# Substitutions in a minibinder against a Fusibacter transcriptional regulator

A tyrosine on a β-strand was the landmark of this site, on a surface that also offered a helical phenylalanine and several acidic side chains. The target was a transcriptional regulator from Fusibacter, and the binder was a three-helix miniprotein of 87 residues. All structures and binding effects described here were computed; none was measured.

Target sequence: MDEKMRHENSLLKLETLLEALAELKGQCAVQLIHDLNSDQLTVKQLEYLKLIDEFEATTISNLAEILDLKKPTVTETVHKLQKLDCVMKHQCSMDGRIYYITLTDKGEKLARLDQRSYNYLVEKIAERLETEEIELLILLLEKLTI

Starting binder: ESELEELIRLMEEVEAKIEVLRERLKNKSPSDAEMLERSAEGYRRFLERLRRRIESGNPAVNYRRTLRLVRAELAFYNELLDAYAAQ

Folding the sequences together gives this model.
Amino acid sequence: MDEKMRHENSLLKLETLLEALAELKGQCAVQLIHDLNSDQLTVKQLEYLKLIDEFEATTISNLAEILDLKKPTVTETVHKLQKLDCVMKHQCSMDGRIYYITLTDKGEKLARLDQRSYNYLVEKIAERLETEEIELLILLLEKLTI
Amino acid sequence: ESELEELIRLMEEVEAKIEVLRERLKNKSPSDAEMLERSAEGYRRFLERLRRRIESGNPAVNYRRTLRLVRAELAFYNELLDAYAAQ
């Protein structure tokens, strides 16, 4: 097998393995959602949680503006997230029409699902590789990051 | 460029309004003051992420979307200033 063909075959195998790792990360994300009893969350609801996490404390008005949605739509979604124990509402003491929206502990874990699924993936890799192999993998991956 | 200059101006305006709110909430509602500080920390983290993307030359910086977000933050703090109007 000539050098060009061996190189091309290696790139195809690498592509396949990267796809397999992406699938494993996706399975980790599904498991994390399941462990938080949140299998019914929609992609849109997760988007809300990420946005609330980004701002730490926000309002219905702010969410509506950022998402380019009407306040009643945002209010309904936030209410559902509150029922799922993902957010809390805090009424402003000076203006009862303003509610601060924050994440619960559950909501925070779900908002950071992507980061947490990488942590889980690393744990799964560590179950399969010896310390020396992990160190070699780190060395190789560091060549790819800038 | 004009979009970056506007972004910087709006970012500074938001920070100025946060400082006014801190003063207005001084010795008032502890729960509202806590919510303000949590919101301000979220804004600070947003600015830090934006700064890193701009400095890296990341082509994914979408100034139009980013201006929309900062304008939304400005509107949010203006709403709070109205709620906590001075005596």
């Amino acid at each position: 097998m000539d050098e060009k063909m061996r190189h091309e075959n290696s790139l195809l195998k690498l592509e396949t393995l990267l796809e397999a790792l992406a699938e494993l990360k996706g399975q980790c994300a599904v498991q994390l959602i399941h462990d938080l009893n949140s299998d019914q969350l929609t992609v849109k609801q997760l988007e809300y949680l990420k946005l609330i996490d980004e701002f730490e404390a926000t309002t219905i008005s702010n969410l509506a503006e950022i998402l380019d949605l009407k306040k009643p739509t945002v209010t309904e979604t936030v209410h559902k997230l509150q029922k799922l124990d993902c957010v809390m509402k805090h009424q402003c003491s000076m203006d009862g029409r303003i509610y601060y929206i924050t994440l619960t502990d559950k909501g925070e874990k779900l908002a950071r699902l992507d980061q947490r699924s990488y942590n889980y993936l690393v744990e799964k890799i560590a179950e399969r590789l010896e310390t020396e192999e992990i160190e070699l993998l780190i060395l190789l991956l560091e060549k790819l990051t800038i | 460029e004009s979009e970056l200059e506007e972004l910087i101006r709006l970012m500074e305006e938001v920070e100025a309004k946060i400082e006014v709110l801190r003063e207005r909430l001084k010795n008032k509602s502890p729960s509202d003051a806590e919510m303000l500080e949590r919101s301000a920390e979220g804004y600070r983290r947003f600015l830090e992420r934006l700064r890193r993307r701009i400095e890296s030359g990341n082509p994914a910086v979408n100034y139009r979307r980013t201006l929309r977000l900062v304008r939304a933050e400005l509107a949010f703090y203006n709403e709070l200033l109205d709620a906590y109007a001075a005596q």

The binder faced the target with helices 2 and 3. Each step made one or more substitutions in the baseline, meaning the best design up to that point, and was judged against it.

## Step 1: F76P

F76P appeared detrimental to predicted binding. Binder F76, on helix 3, had rested against target T58, T59 and N62, whereas the variant could not be placed reliably. Proline removes both the ring and a backbone hydrogen bond donor, so packing and helix may both have suffered. The baseline stayed.

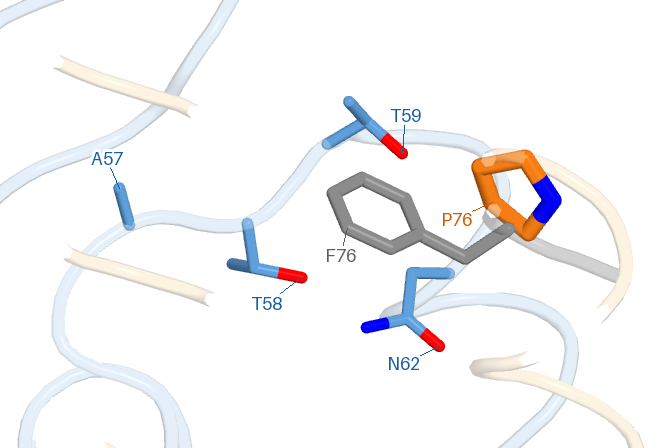
F76P laid onto the earlier pose near target T58, T59 and N62, with the old side chain gray, the new one orange and target residues blue. These views use one predicted model apiece and draw its polar contacts as dashes; a bond that most other predictions lack is treated as absent in the text.

## Step 2: F46N

When F46N was modeled, the complex was destabilized. Binder F46, on helix 2, had only grazed target E54, yet asparagine left no dependable binding mode. So faint a contact did not explain the loss; perhaps the ring supported the binder's own fold. F46 was retained.

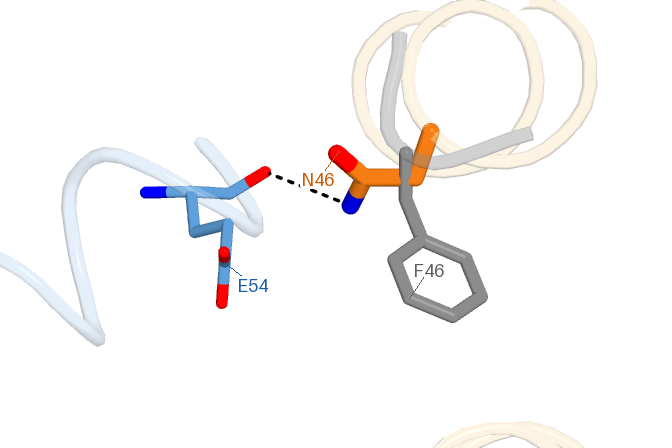
F46N beside target E54.

## Step 3: R38D/L80A

R38D/L80A was flagged in prediction as probably looser than the baseline. Binder R38 on helix 2 had lain against target T102, and binder L80 on helix 3 against target Y100. The variant's placement was uncertain. Either shortened side chain, or the reversed charge, could have been responsible, and both substitutions were dropped.

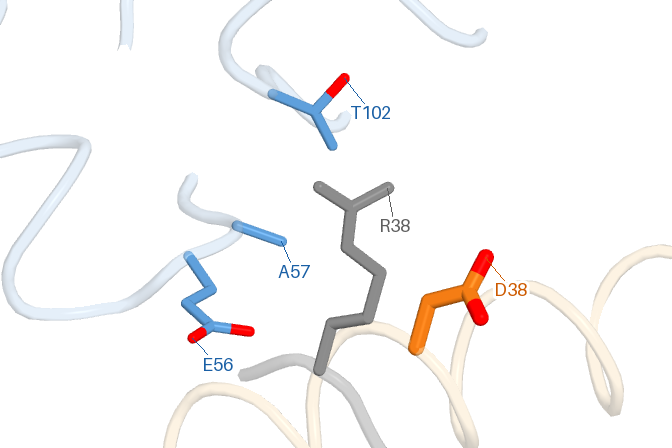
R38D near target E56, A57 and T102.

## Step 4: L80F

L80F looked harmful to binding in the model. The binder's leucine had met target Y100, but phenylalanine gave no trustworthy complex. An aromatic partner can suit a tyrosine, although here the rigid ring may have needed more room than was available. Leucine stayed.

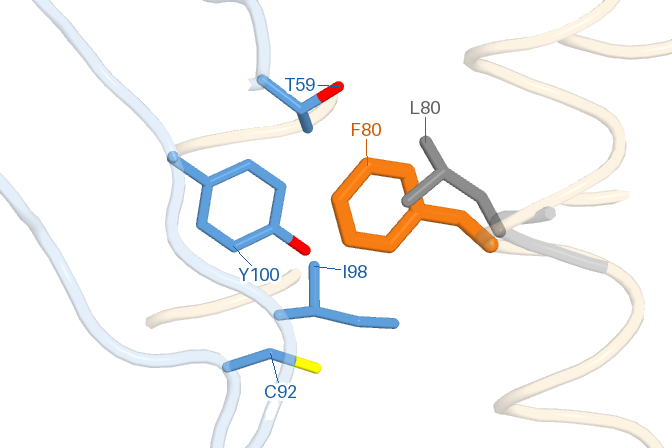
L80F among target C92, I98 and Y100.

## Step 5: S39F

Modeling S39F destabilized the complex. Binder S39, on helix 2, had touched target A57 and hydrogen-bonded to its backbone; the variant found no convincing position. Phenylalanine cannot donate that bond and plausibly crowded the close approach. The starting design remained the baseline.

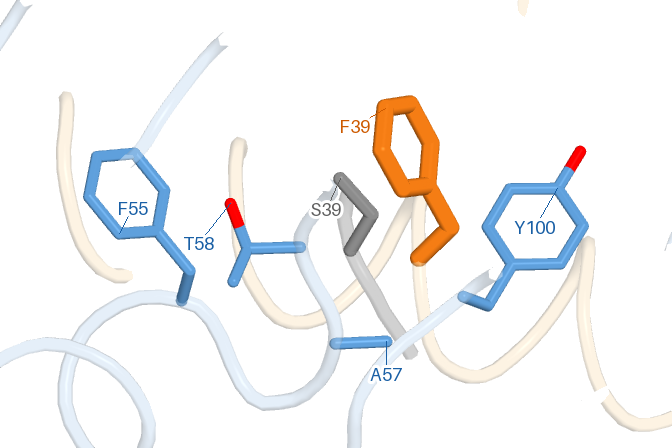
S39F near target F55, A57 and Y100.

## Step 6: E41R

The prediction flagged E41R as probably far tighter than the baseline. Binder E41, on helix 2, had made no lasting contact, while arginine lay against target E56 and formed a salt bridge with it. Exchanging a negative charge for a positive one beside an acidic patch likely drove the gain.

Elsewhere, binder R45 gained a hydrogen bond to the backbone of target E54 and no longer sat close to the like charge of target R112. Binder F46 met target F55, and binder E73 hydrogen-bonded to target N62, though binder S29 lost its bond to target S93. E41R was carried forward.

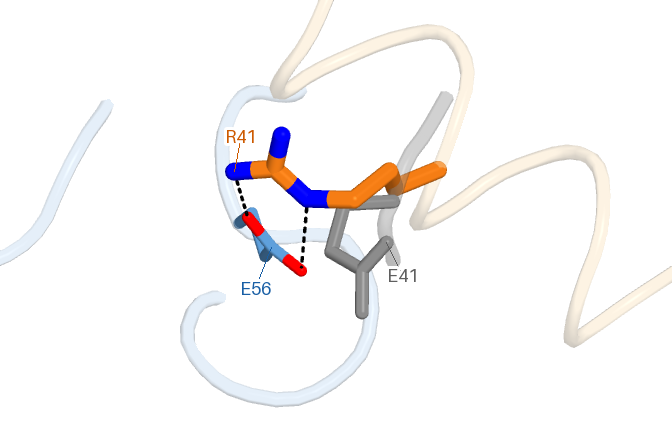
E41R beside target E56.

## Step 7: S39I/F46M

S39I/F46M appeared unfavorable for computed binding. Binder S39 had by now been resting on target Y100; isoleucine kept that contact and added target A57. Binder M46 met target F55, as the phenylalanine had. However, binder E73 lost its bond to target N62, and binder Y84 left target C92. Those losses may have outweighed the added packing, but neither substitution could be blamed alone. Both were discarded.

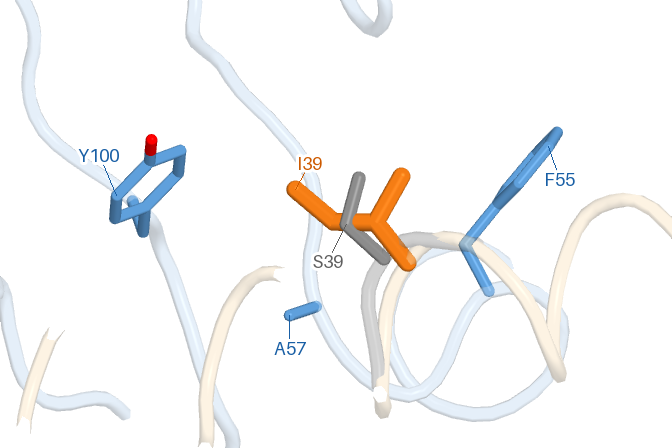
S39I among target F55, A57 and Y100.

## Step 8: M35F/E79D

When M35F/E79D was modeled, the complex was greatly destabilized. Binder M35, on helix 2, had nestled against target H90 and Y100, while binder E79, on helix 3, had just brushed target I98. No reliable arrangement emerged for the variant. A stiff ring may have fitted poorly where flexible methionine lay, though the shorter acid could also have contributed. The baseline held.

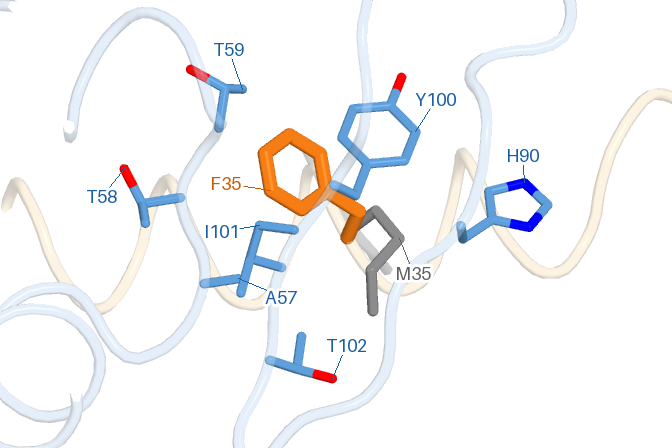
M35F near target H90, Y100 and T102.

## Step 9: R38D/R65V

R38D/R65V was flagged as probably far looser in the model, which could not settle on a placement. Binder R38 had contacted target T102, and binder R65, on helix 3, had skimmed target E65, I66 and D68. Removing two positive charges and adding a negative one probably suited this acidic surface badly. Neither substitution was kept.

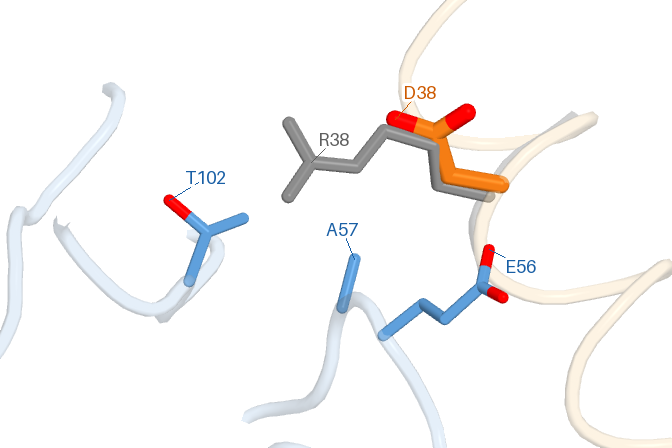
R38D beside target E56, A57 and T102.

## Step 10: S31G/R38K

S31G/R38K appeared beneficial to predicted binding. Binder position 31, on helix 2, had no persistent target contact before or after. At binder position 38, lysine gave up arginine's packing against target T102 for glancing contact with target F55, E56 and A57, while preserving the positive charge. These contacts did not explain the gain or identify its source. The pair entered the baseline.

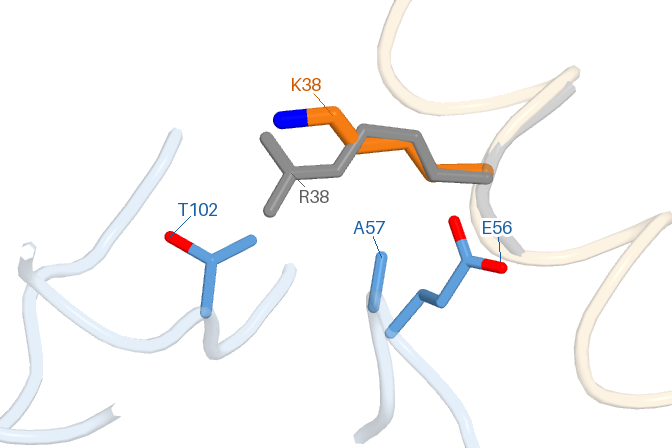
R38K near target E56, A57 and T102.

## Step 11: G42A

With G42A modeled, the complex became much less stable. Binder G42, on helix 2, had lightly touched target E54 and F55. Alanine pressed against target F55 and E56, and the binder shifted: its R41 stopped packing against target E56, and its R45 lost the backbone bond to target E54. The added methyl group probably acted as a wedge where the chains passed closely. Glycine stayed.

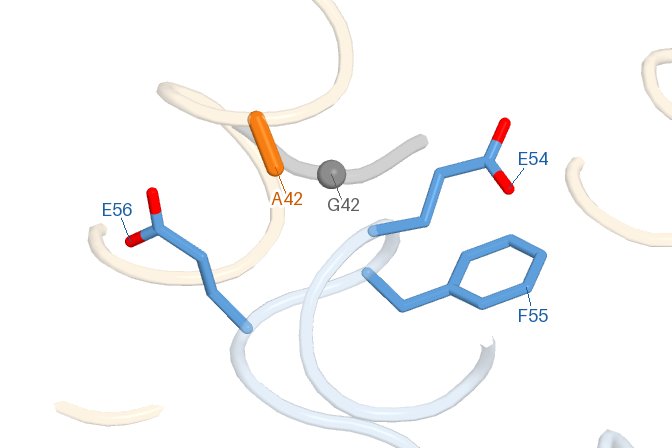
G42A beside target E54, F55 and E56.

## Step 12: L80M

The model flagged L80M as probably much looser than the baseline. Binder L80 had been lying against target C92 and I98, whereas methionine met target I98 and Y100. Binder S39 lost target Y100, binder F46 lost target F55, and binder R68 lost a salt bridge to target E65. The longer side chain may have unsettled the wider interface in this pose, and it was rejected.

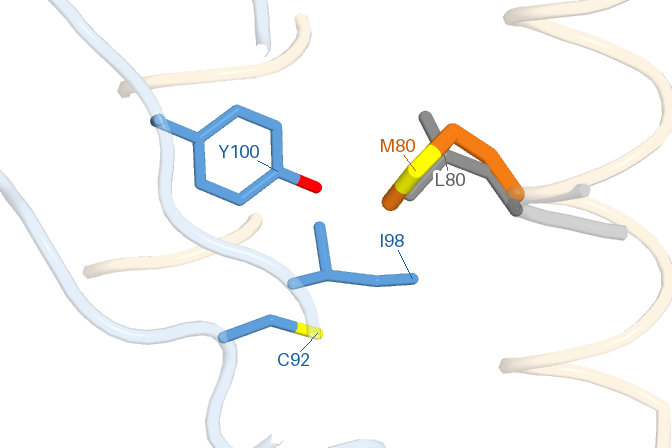
L80M near target C92, I98 and Y100, with the old binder laid onto the new pose.

## Step 13: F76H

F76H appeared strongly detrimental to predicted binding. Binder F76 had covered target T59, I98 and Y100. Histidine kept only the tyrosine, to which it also hydrogen-bonded, and binder E79 came near the like charge of target D95. The new bond apparently did not repay the lost nonpolar packing. The baseline was unchanged.

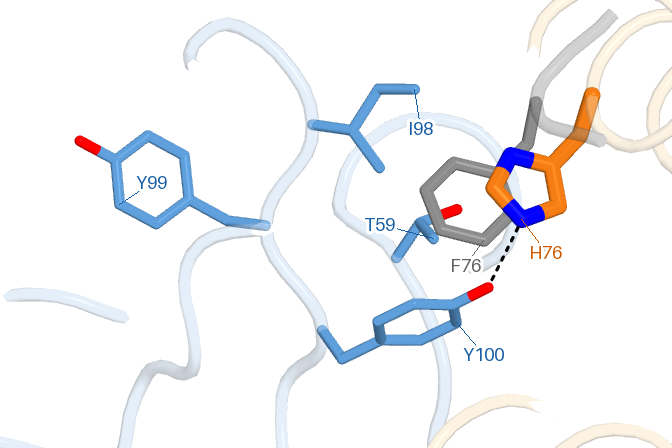
F76H among target T59, I98 and Y100.

## Step 14: E73R/F76H

When E73R/F76H was modeled, the stability of the complex was essentially unaffected. On helix 3, binder E73 had hydrogen-bonded to target N62; arginine instead lay against target F55 and bonded to the backbone of target E54. The binder moved, and its H76 met target T58 in place of the phenylalanine's partners.

Because F76H alone had fared far worse against the same baseline, E73R evidently compensated for it. A neutral pair can thus conceal opposing effects. The pair was not adopted.

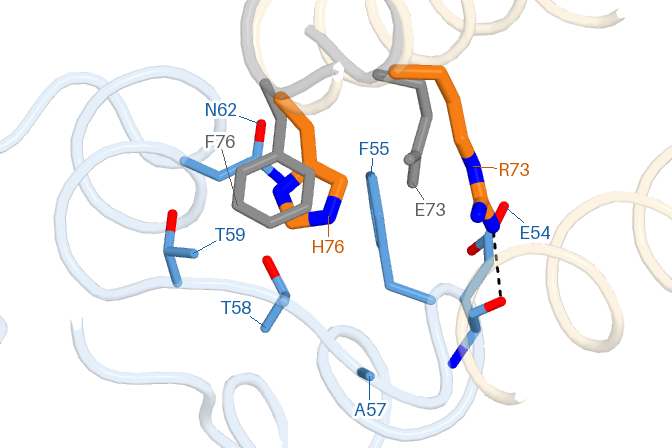
E73R/F76H near target E54, F55, T58 and N62, with the old binder laid onto the new pose.

## Step 15: G42A/A85P

G42A/A85P was flagged in prediction as probably looser than the baseline. Binder A42 again pushed against target F55 and E56, where glycine had made little contact, and binder R41 and R45 lost the same contacts as in step 11. Binder position 85, at the end of helix 3, had no steady partner with either residue. Crowding remained the likely fault, although the contacts did not explain the milder penalty. Neither substitution was retained.

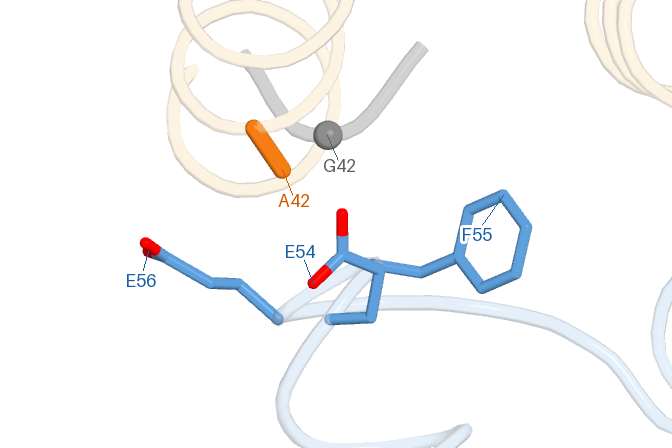
G42A near target E54, F55 and E56.

## Step 16: N27Q/E73R

N27Q/E73R looked favorable for binding in the model. Binder position 27, in a loop, made no sustained contact in either form. Arginine at binder position 73 exchanged glutamate's bond to target N62 for packing against target F55, an aromatic surface that suits arginine's long chain and flat cationic tip.

The binder repositioned. Its L25 and D32 reached target M94, and its D32 hydrogen-bonded to target Y100, while its S39 and F46 left target Y100 and F55, respectively. Step 14 suggested a contribution from E73R, but N27Q was never tested separately. Both joined the baseline.

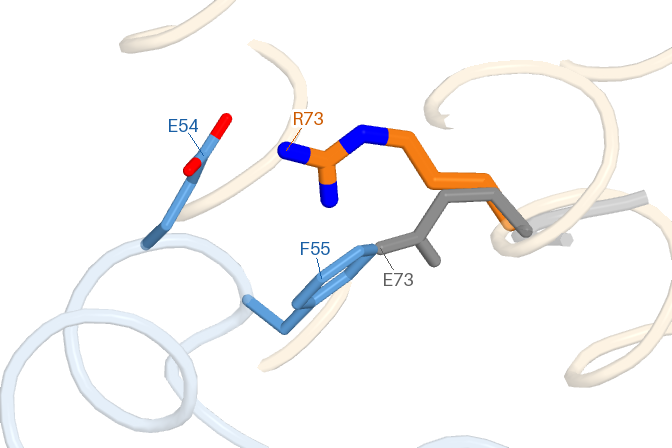
E73R beside target E54 and F55, with the old binder laid onto the new pose.

## Step 17: L80M

Modeling L80M on this baseline left the complex about as stable as before. Leucine and methionine both rested against target Y100. The contrast with step 12 suggested that tolerance at binder position 80 depended on the pose. Leucine was kept.

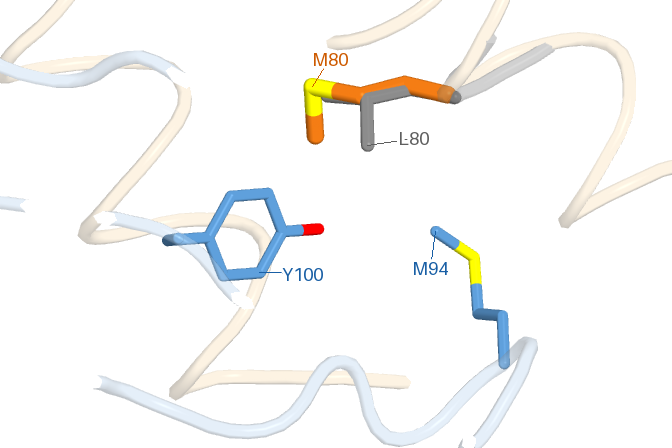
L80M near target M94 and Y100.

## Step 18: F76H

The prediction flagged F76H as probably far looser than the baseline. Binder F76 had spanned target A57, T58, T59 and Y100, while histidine met target I98 and Y100 and hydrogen-bonded to the latter. As the binder shifted, its D32 lost target Y100 and its R45 lost a backbone bond to target D53. Even with binder R73 present, the smaller, more polar ring seemed a poor replacement, and it was rejected.

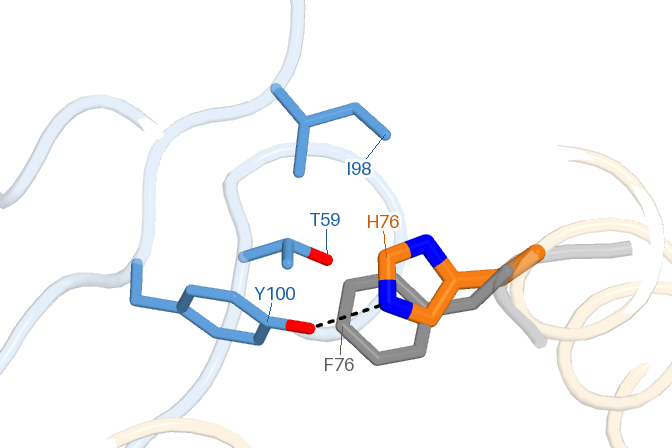
F76H near target T59, I98 and Y100, with the old binder laid onto the new pose.

## The resulting design: N27Q/S31G/R38K/E41R/E73R

The best design overall came from step 16. It was predicted to bind far better than the start, and its interface was modeled with confidence.

Final binder: ESELEELIRLMEEVEAKIEVLRERLKQKSPGDAEMLEKSARGYRRFLERLRRRIESGNPAVNYRRTLRLVRARLAFYNELLDAYAAQ

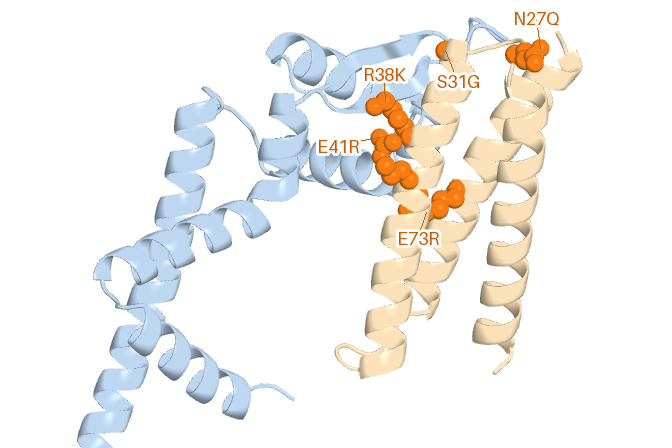
The whole final complex, with the target pale blue, the binder pale orange and the side chains that differ from the start as orange spheres.

## What this target wanted from a binder

The predictions favored positive charge facing the target's acidic D53, E54 and E56, where binder R41, R45 and R49 formed salt bridges. E41R supplied the clearest evidence. Binder position 38 accepted arginine or lysine, while both pairs containing aspartate there lost ground.

Around target Y100, the predictions favored well-fitted nonpolar side chains: phenylalanine at binder position 76, leucine at 80 (or methionine, in the final pose) and, less directly tested, methionine at 35. Binder D32 added hydrogen bonds to target S93 and Y100. To either side, binder L69, A72 and R73 covered target F55, and binder L25, A83, Y84 and Q87 gathered around target M94.

The predictions also favored keeping binder G42 and S39 small and retaining binder F46. They disfavored added bulk where helix 2 passed close to the target, acidic side chains facing the acidic patch, phenylalanine at binder position 80, and proline or histidine in place of binder F76.